The binder covered a surface of the Tc1-like transposase DDE domain-containing protein from Bacteroidota where helices lie alongside strands, mixing hydrophobic and charged side chains. All structures and outcomes described here were computed, and none was confirmed by experiment.

Target sequence: MKGKRNEEQFRFKQEQIETLKSLEDSGYIDLYFGDQSHFGLSPNVPYAWQTMDNPILLPAAKGKYQNVVGLMTRKNKLYFETLETTFNSDRIISFMNRFVEQAVKKTIVILDNSPIHKSKKFIAKIEQWKEKDVLIYFLPPYSPELNLIEILWRTIKYQWLDFDAYKSFENLKEKLNFVLTNFGTKYDIKF

Starting minibinder, 63 residues: MTEEERLQEAADYVNKHSPLLAMVTIKDGEYTFTVQSPYGDDKIYRFKSFDATLDFINKNYRR

Folding the sequences together gives this model.
């Protein structure tokens, strides 16, 4: 079992997310799943690569990460930003402000309960975004499986980034940007 | 429009006029009206029909 969570709350929130998907399917809302991830040169090499006759040797650029904040739809739309430093609340707020300005329809953004999203600054902005018809839905604690953008992060890390991406941090940044930019065209996920 | 959309339109009034996030879920013939607060506990109300759900929202959450 994944940590300690309230199973009743989890099932309730799961039902709410299915309602949001139904509203998206009918065209009543746009539904975005939001999250942050980091991409580094630490070994993410699939087991199959590691069992080849000649083990793959990766450059040691430890501690460097390309950080991504993204908002994804089940229709393979992605609004994202990358940064070589960690995202703080101010940066996430700026990202959301830009996203809200391009929204043309009632929009629900699903976010986890991370401290960034629960800061006093962030919470103060929720009313302003609601005025532009963008509403924030918070996931229950310990529930990454309810956030569909997690599928995107795993797919990028373990399927779409190839061996060449892990040869240097510059290659990683270039290949990651290519994949993120081409999500919905050259890369897709069936949800 | 689906029953979910019609009931969600009723909930939209609550969303527009308060800090709450109201929504309706329909599953297996059960109607659930929920209210998420950024500061407090969720409130959950369950009903057997579209009419009972709509009447409750209109009576208790519209001004």
């Amino acid at each position: 079992m994944k940590g300690k969570r309230n199973e009743e709350q989890f099932r309730f929130k799961q039902e709410q997310i299915e309602t949001l998907k139904s509203l998206e399917d009918s065209g009543y809302i746009d539904l975005y799943f939001g999250d942050q991830s980091h991409f580094g040169l630490s070994p993410n090499v699939p087991y199959a690569w590691q069992t080849m006759d000649n083990p793959i040797l990766l450059p040691a650029a430890k501690g460097k990460y390309q950080n991504v904040v993204g908002l994804m739809t089940r229709k393979n739309k992605l609004y994202f930003e990358t940064l070589e430093t960690t995202f703080n609340s101010d940066r996430i707020i700026s990202f959301m402000n830009r996203f809200v300005e391009q929204a043309v329809k009632k929009t629900i953004v699903i976010l986890d309960n991370s401290p960034i999203h629960k800061s006093k600054k962030f919470i103060a902005k929720i009313e302003q975004w609601k005025e532009k018809d963008v509403l924030i839905y918070f996931l229950p604690p310990y529930s990454p499986e309810l956030n569909l953008i997690e599928i995107l992060w795993r797919t990028i890390k373990y399927q779409w980034l190839d061996f060449d991406a892990y040869k240097s941090f510059e290659n990683l940044k270039e290949k990651l940007n290519f994949v993120l930019t081409n999500f919905g065209t050259k890369y897709d996920i069936k949800f | 429009m689906t029953e979910e959309e019609r009931l969600q339109e009723a909930a939209d009034y609550v969303n527009k006029h308060s800090p709450l996030l109201a929504m309706v879920t329909i599953k297996d013939g059960e109607y659930t009206f929920t209210v998420q607060s950024p500061y407090g506990d969720d409130k959950i109300y369950r009903f057997k029909s579209f009419d009972a759900t709509l009447d409750f929202i209109n009576k208790n959450y519209r001004r």

The starting design had no reliably predicted placement on the target. Each round made swaps in the best design so far, the incumbent, and was judged against it.

After the swaps Leu20→Met and Met23→Leu in round 1, predicted affinity improved. A defined complex emerged, with binder Leu23, on the first strand, resting against target Gln16 and Leu20, and binder Met20, in a loop, making a backbone hydrogen bond to target Lys130. Branched, nonpolar leucine plausibly suited that helical surface, although the swaps were not tested apart. Both were carried forward.

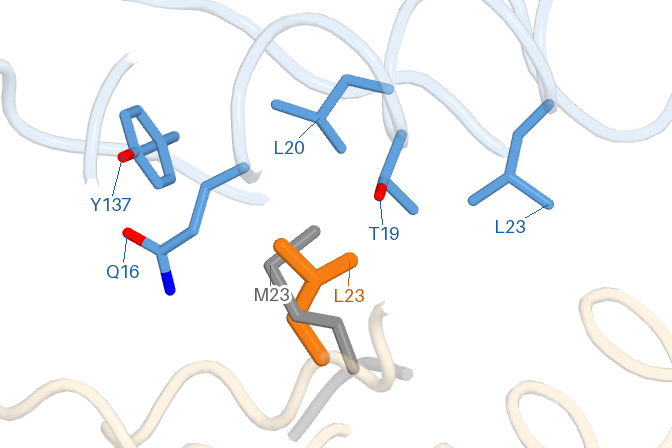
Met23→Leu near target Gln16, Leu20 and Tyr137, with the old side chain gray, the new one orange and target residues blue. Dashes in these pictures mark polar contacts in a single prediction; only those that persist from model to model count as bonds in the text.

Round 2 combined Asp12→Glu with Leu23→Trp, which, on this prediction, would make binding weaker. Asp12, in the binder's first helix, had formed a salt bridge with target Lys106 and a hydrogen bond with target Tyr28. Glutamate kept the charge but lengthened the reach, while tryptophan added considerable bulk. Either might have spoiled the fit, and the variant could not be placed reliably.

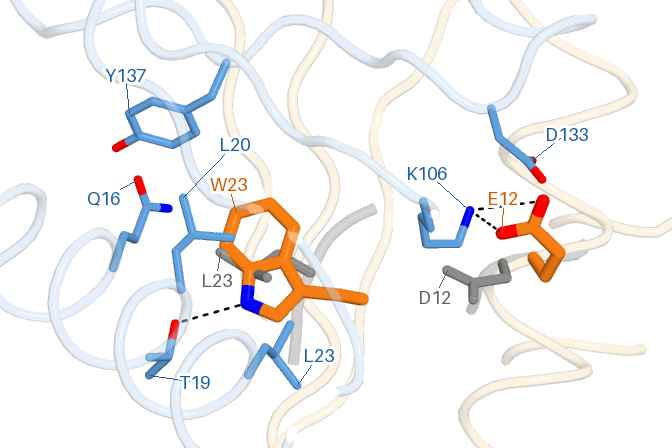
Leu23→Trp and Asp12→Glu, with target Gln16, Leu20 and Lys106.

With Met20→Tyr, Leu21→Met and Gln36→Val in round 3, the binder's modelled hold loosened greatly, leaving no dependable complex. Binder Leu21 had lain against target Leu135 and Tyr137, and Gln36, on the second strand, had hydrogen-bonded to the backbone of target Phe138. Valine's side chain cannot make that bond, but the other swaps may also have contributed.

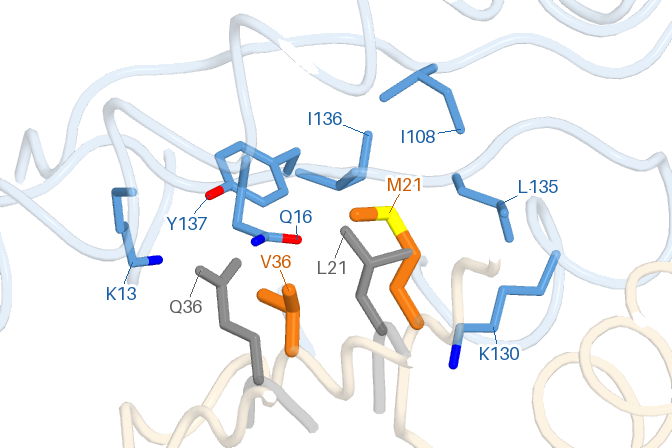
Leu21→Met and Gln36→Val, with target Leu135, Ile136 and Tyr137.

What Asn15→Ala, Ser18→Thr and Pro19→Asp produced in round 4 was weaker predicted binding, with an uncertain placement. Binder Asn15 and Ser18 had made backbone hydrogen bonds to target Lys130, and Pro19 had touched target Glu127. Aspartate there would remove proline's rigidity and bring like charges together, one possible cause of the decline.

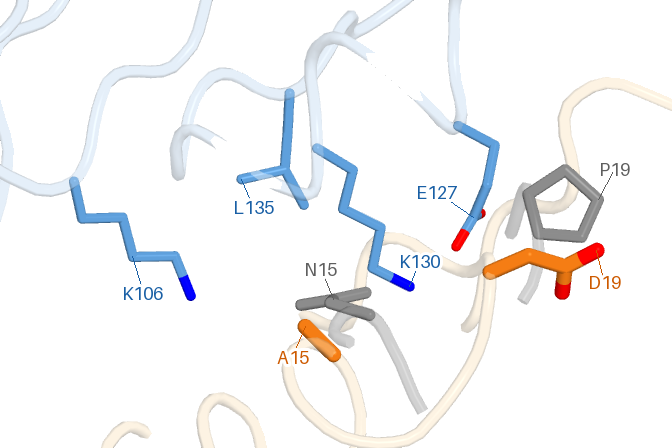
Asn15→Ala and Pro19→Asp, with target Lys106, Glu127, Lys130 and Leu135.

The Asn15→Lys, Leu23→Gln and Thr25→Val variant of round 5 showed much poorer computed binding and no settled position. Binder Thr25 had hydrogen-bonded to target Thr19 and lain against target Glu15. Valine removed its hydroxyl, glutamine made position 23 polar, and lysine put positive charge near target lysines. Any of these could have been costly.

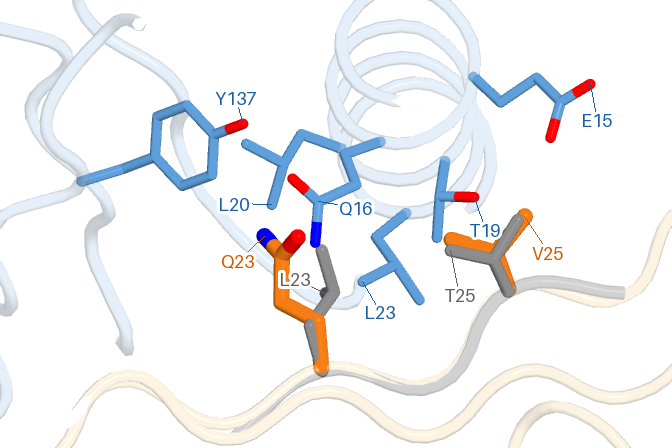
Leu23→Gln and Thr25→Val laid onto the earlier design's pose, with target Glu15, Gln16, Thr19 and Leu20.

After Arg46→Gly in round 6, predicted affinity was essentially unchanged. The arginine, on the binder's third strand, had only grazed target Phe12, so it apparently contributed little. Glycine made no consistent contact, and binder Leu23 gained packing against target Tyr137. The incumbent stayed.

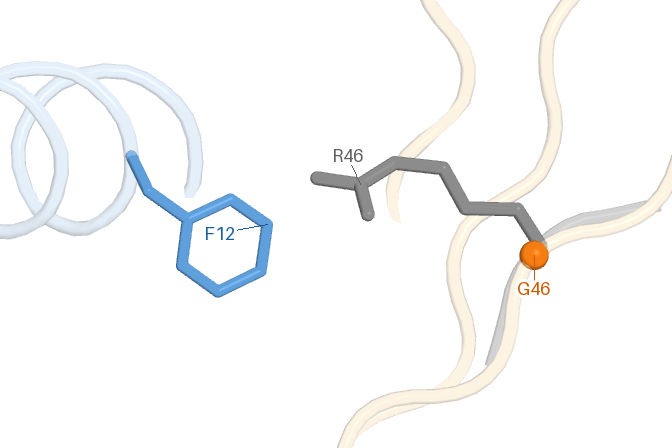
Arg46→Gly beside target Phe12.

Round 7 introduced Glu5→Asn and Glu9→Lys, which were predicted to leave binding about the same. In the binder's first helix, Glu5 had hydrogen-bonded to target Ser26 and leaned on Tyr28, whereas asparagine only brushed this area. Position 9 skimmed target Tyr28 with either charge. This edge of the interface seemed tolerant, and neither swap was kept.

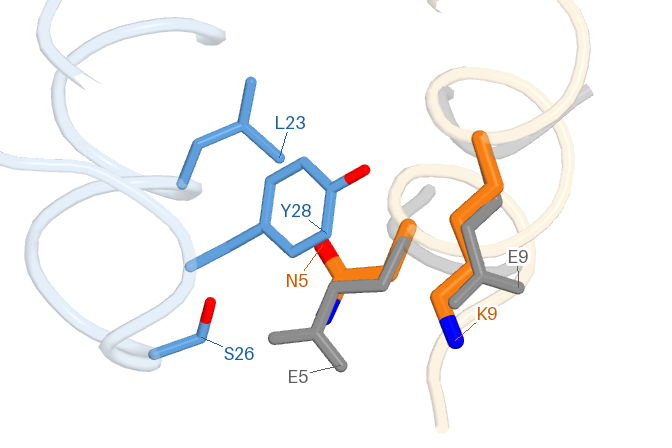
Glu5→Asn and Glu9→Lys, with target Leu23, Ser26 and Tyr28.

With Leu23→Asn alone in round 8, the predicted hold loosened sharply, and no convincing complex formed. Asparagine resembles leucine in shape but is polar. This isolated swap therefore suggested that the surface at target Gln16 and Leu20 needed a hydrophobic partner.

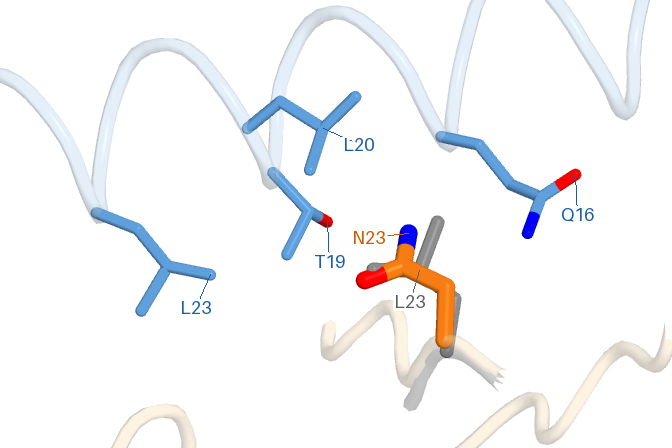
Leu23→Asn, with target Gln16, Thr19, Leu20 and Leu23.

What Asn15→Gln and Pro19→Asp produced in round 9 was far weaker modelled binding, without a reliable placement. Glutamine lengthened a side chain that had sat against target Leu135, and aspartate again replaced the proline beside target Glu127. Pro19→Asp was shared with round 4, which cast suspicion on it without isolating it.

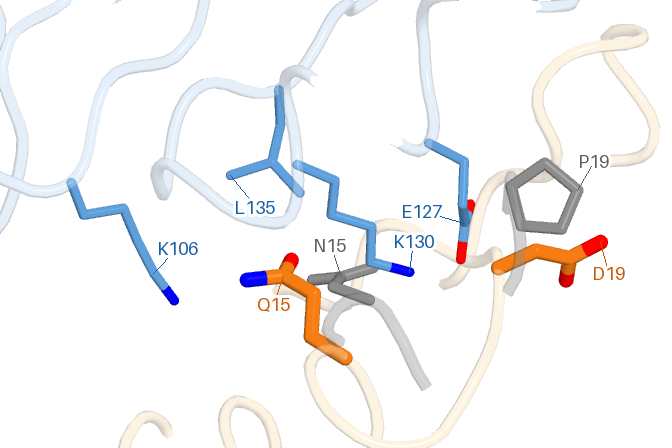
Asn15→Gln and Pro19→Asp, with target Lys106, Glu127, Lys130 and Leu135.

The Asn15→Asp variant of round 10 showed far better predicted binding and became the incumbent. Aspartate kept the backbone hydrogen bond to target Lys130, packed against that residue in place of Leu135, and added a salt bridge to target Lys106. Negative charge at unchanged size was the likely benefit, something alanine, lysine and glutamine had not offered. Nearby, binder Met20 traded its Lys130 bond for packing on target Ile126 and Phe138, and binder Leu21 shifted from target Tyr137 to Ile108.

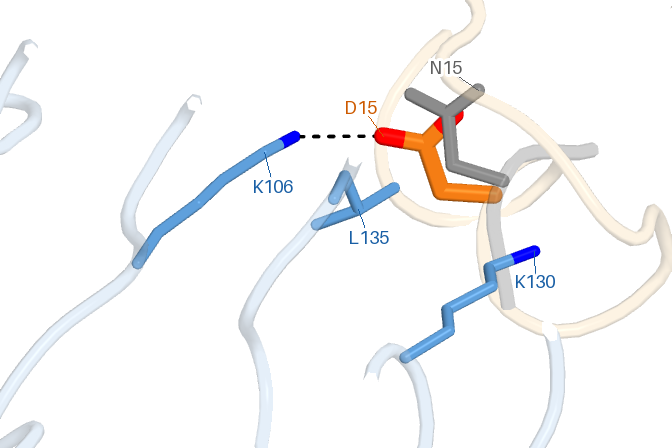
Asn15→Asp, with target Lys106, Lys130 and Leu135.

After Leu21→Thr and Leu23→Gln in round 11, predicted affinity was greatly reduced and the placement became doubtful. These first-strand leucines had covered target Ile108 and Leu135, and Gln16 and Leu20, respectively. Polar replacements probably matched this largely hydrophobic surface poorly, even with Asp15 present.

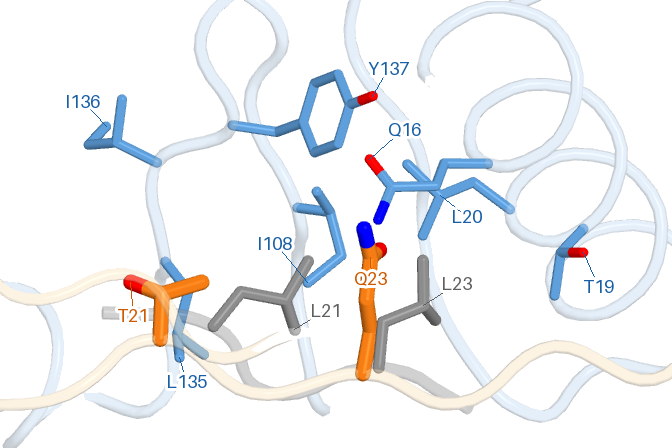
Leu21→Thr and Leu23→Gln laid onto the earlier design's pose, with target Gln16, Leu20, Ile108 and Leu135.

Round 12 paired Thr34→Gly with Ser37→Asn, which, on this prediction, would make binding stronger. On the binder's second strand, Thr34's hydrogen bond to target Gln16 gave way to faint contact with Phe12 and Gln16. Loop position 37 had no lasting contact in either form. These local changes did not explain the gain. Elsewhere, binder Pro19, Met20 and Leu21 recovered contacts with target Glu127, Lys130 and Tyr137, respectively, while Met20 left Ile126 and Phe138. Both swaps were kept.

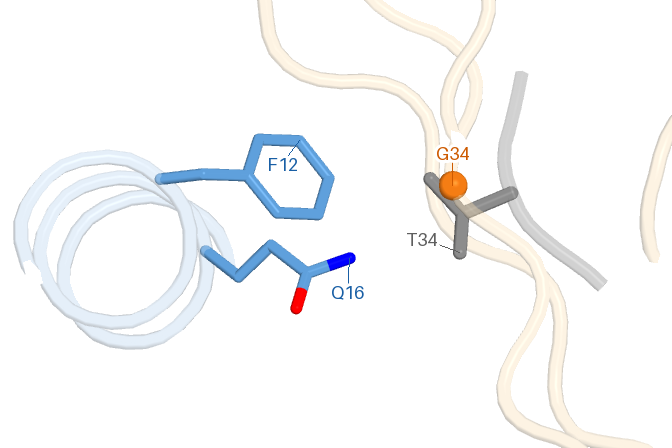
Thr34→Gly, with target Phe12 and Gln16.

With Met20→Leu and Asp51→Glu in round 13, the computed hold was about unchanged. Position 20 kept its bond to target Lys130, as a backbone interaction might, and position 51, in the second helix, made no regular contact. Binder Asp12 gained packing on target Tyr28, while binder Lys27 lost a salt bridge to target Glu15. The incumbent remained.

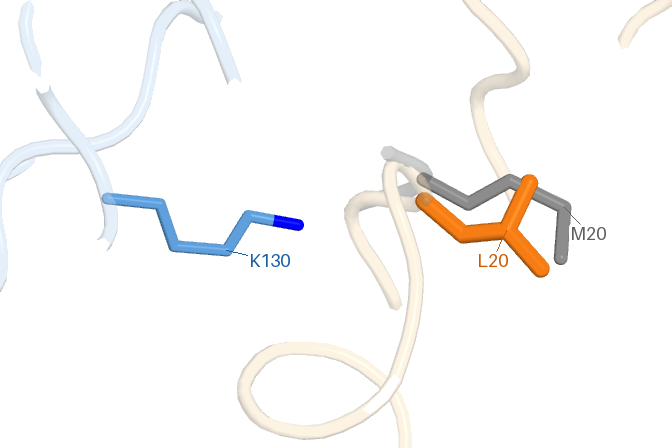
Met20→Leu near target Lys130.

What Ala11→Val, Tyr13→Trp and Met20→Leu produced in round 14 was tighter predicted binding, and all were carried forward. Binder positions 11 and 13 made no sustained target contact before or after. Leu20 preserved the Lys130 bond, and binder Asp12 again gained packing on target Tyr28. As round 13 had shown those features without benefit, the larger side chains in the first helix may have helped indirectly, though the contacts left this unexplained.

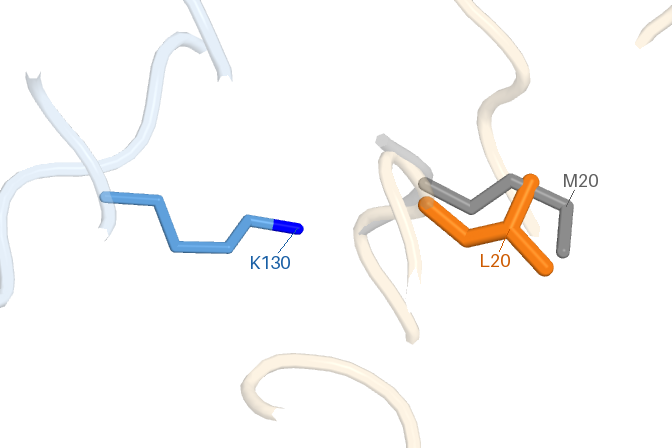
Met20→Leu, with target Lys130.

The Asp12→Asn and Leu23→Met variant of round 15 showed far poorer predicted binding and lost its defined placement. Asparagine removed the charge that had paired with target Lys106. Methionine, hydrophobic but unbranched and flexible, replaced the leucine against target Gln16, Leu20 and Tyr137, restoring the starting residue. Their separate costs were unresolved.

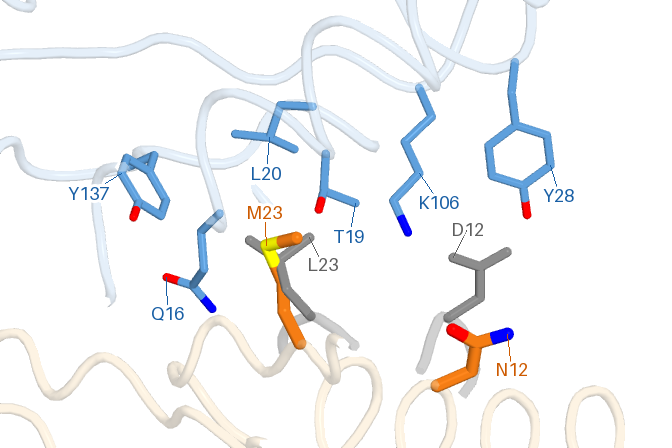
Leu23→Met and Asp12→Asn, with target Gln16, Leu20, Tyr28, Lys106 and Tyr137.

The best design overall came from round 14. It had a confidently modelled interface and was predicted to bind far better than the start. It retained Ala11→Val, Tyr13→Trp, Asn15→Asp, Met23→Leu, Thr34→Gly and Ser37→Asn, with position 20 back at leucine.

Final sequence: MTEEERLQEAVDWVDKHSPLLALVTIKDGEYTFGVQNPYGDDKIYRFKSFDATLDFINKNYRR

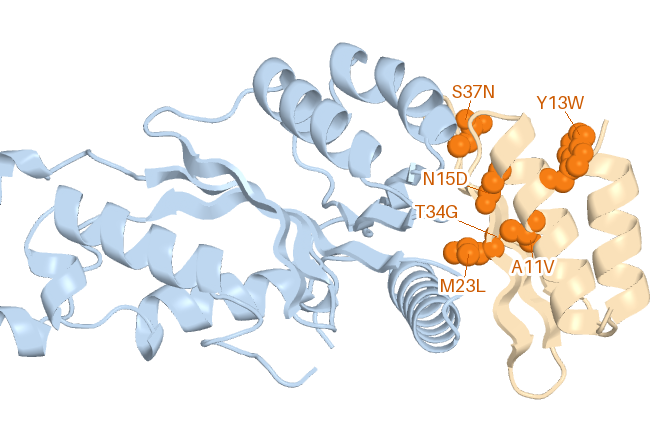
The whole final complex, with the target pale blue, the binder pale orange and side chains differing from the start as orange spheres.

For this target, the predictions favored short acidic side chains at binder positions 12 and 15, facing target Lys106, and leucines at 21 and 23, covering target Leu135, Tyr137, Gln16 and Leu20. The evidence was clearest for Asp15 and Leu23, each tested by a single swap. Between them, the binder's Ser18, Pro19 and Leu20 made backbone hydrogen bonds to target Lys130, with either leucine or methionine accepted at 20.

Less directly, the predictions favored keeping binder Thr25 and Gln36 as hydrogen-bonding partners for target Thr19 and the backbone of Ile136 and Phe138. Binder Lys27 and Asp42 added salt bridges to target Glu15 and Lys13, while positions 5, 9 and 46 appeared tolerant. The changes to avoid were polar side chains at 21 or 23, bulky or unbranched ones at 23, a longer or uncharged residue at 12 or 15, and an acid at 19, although most of these were tested only alongside other swaps.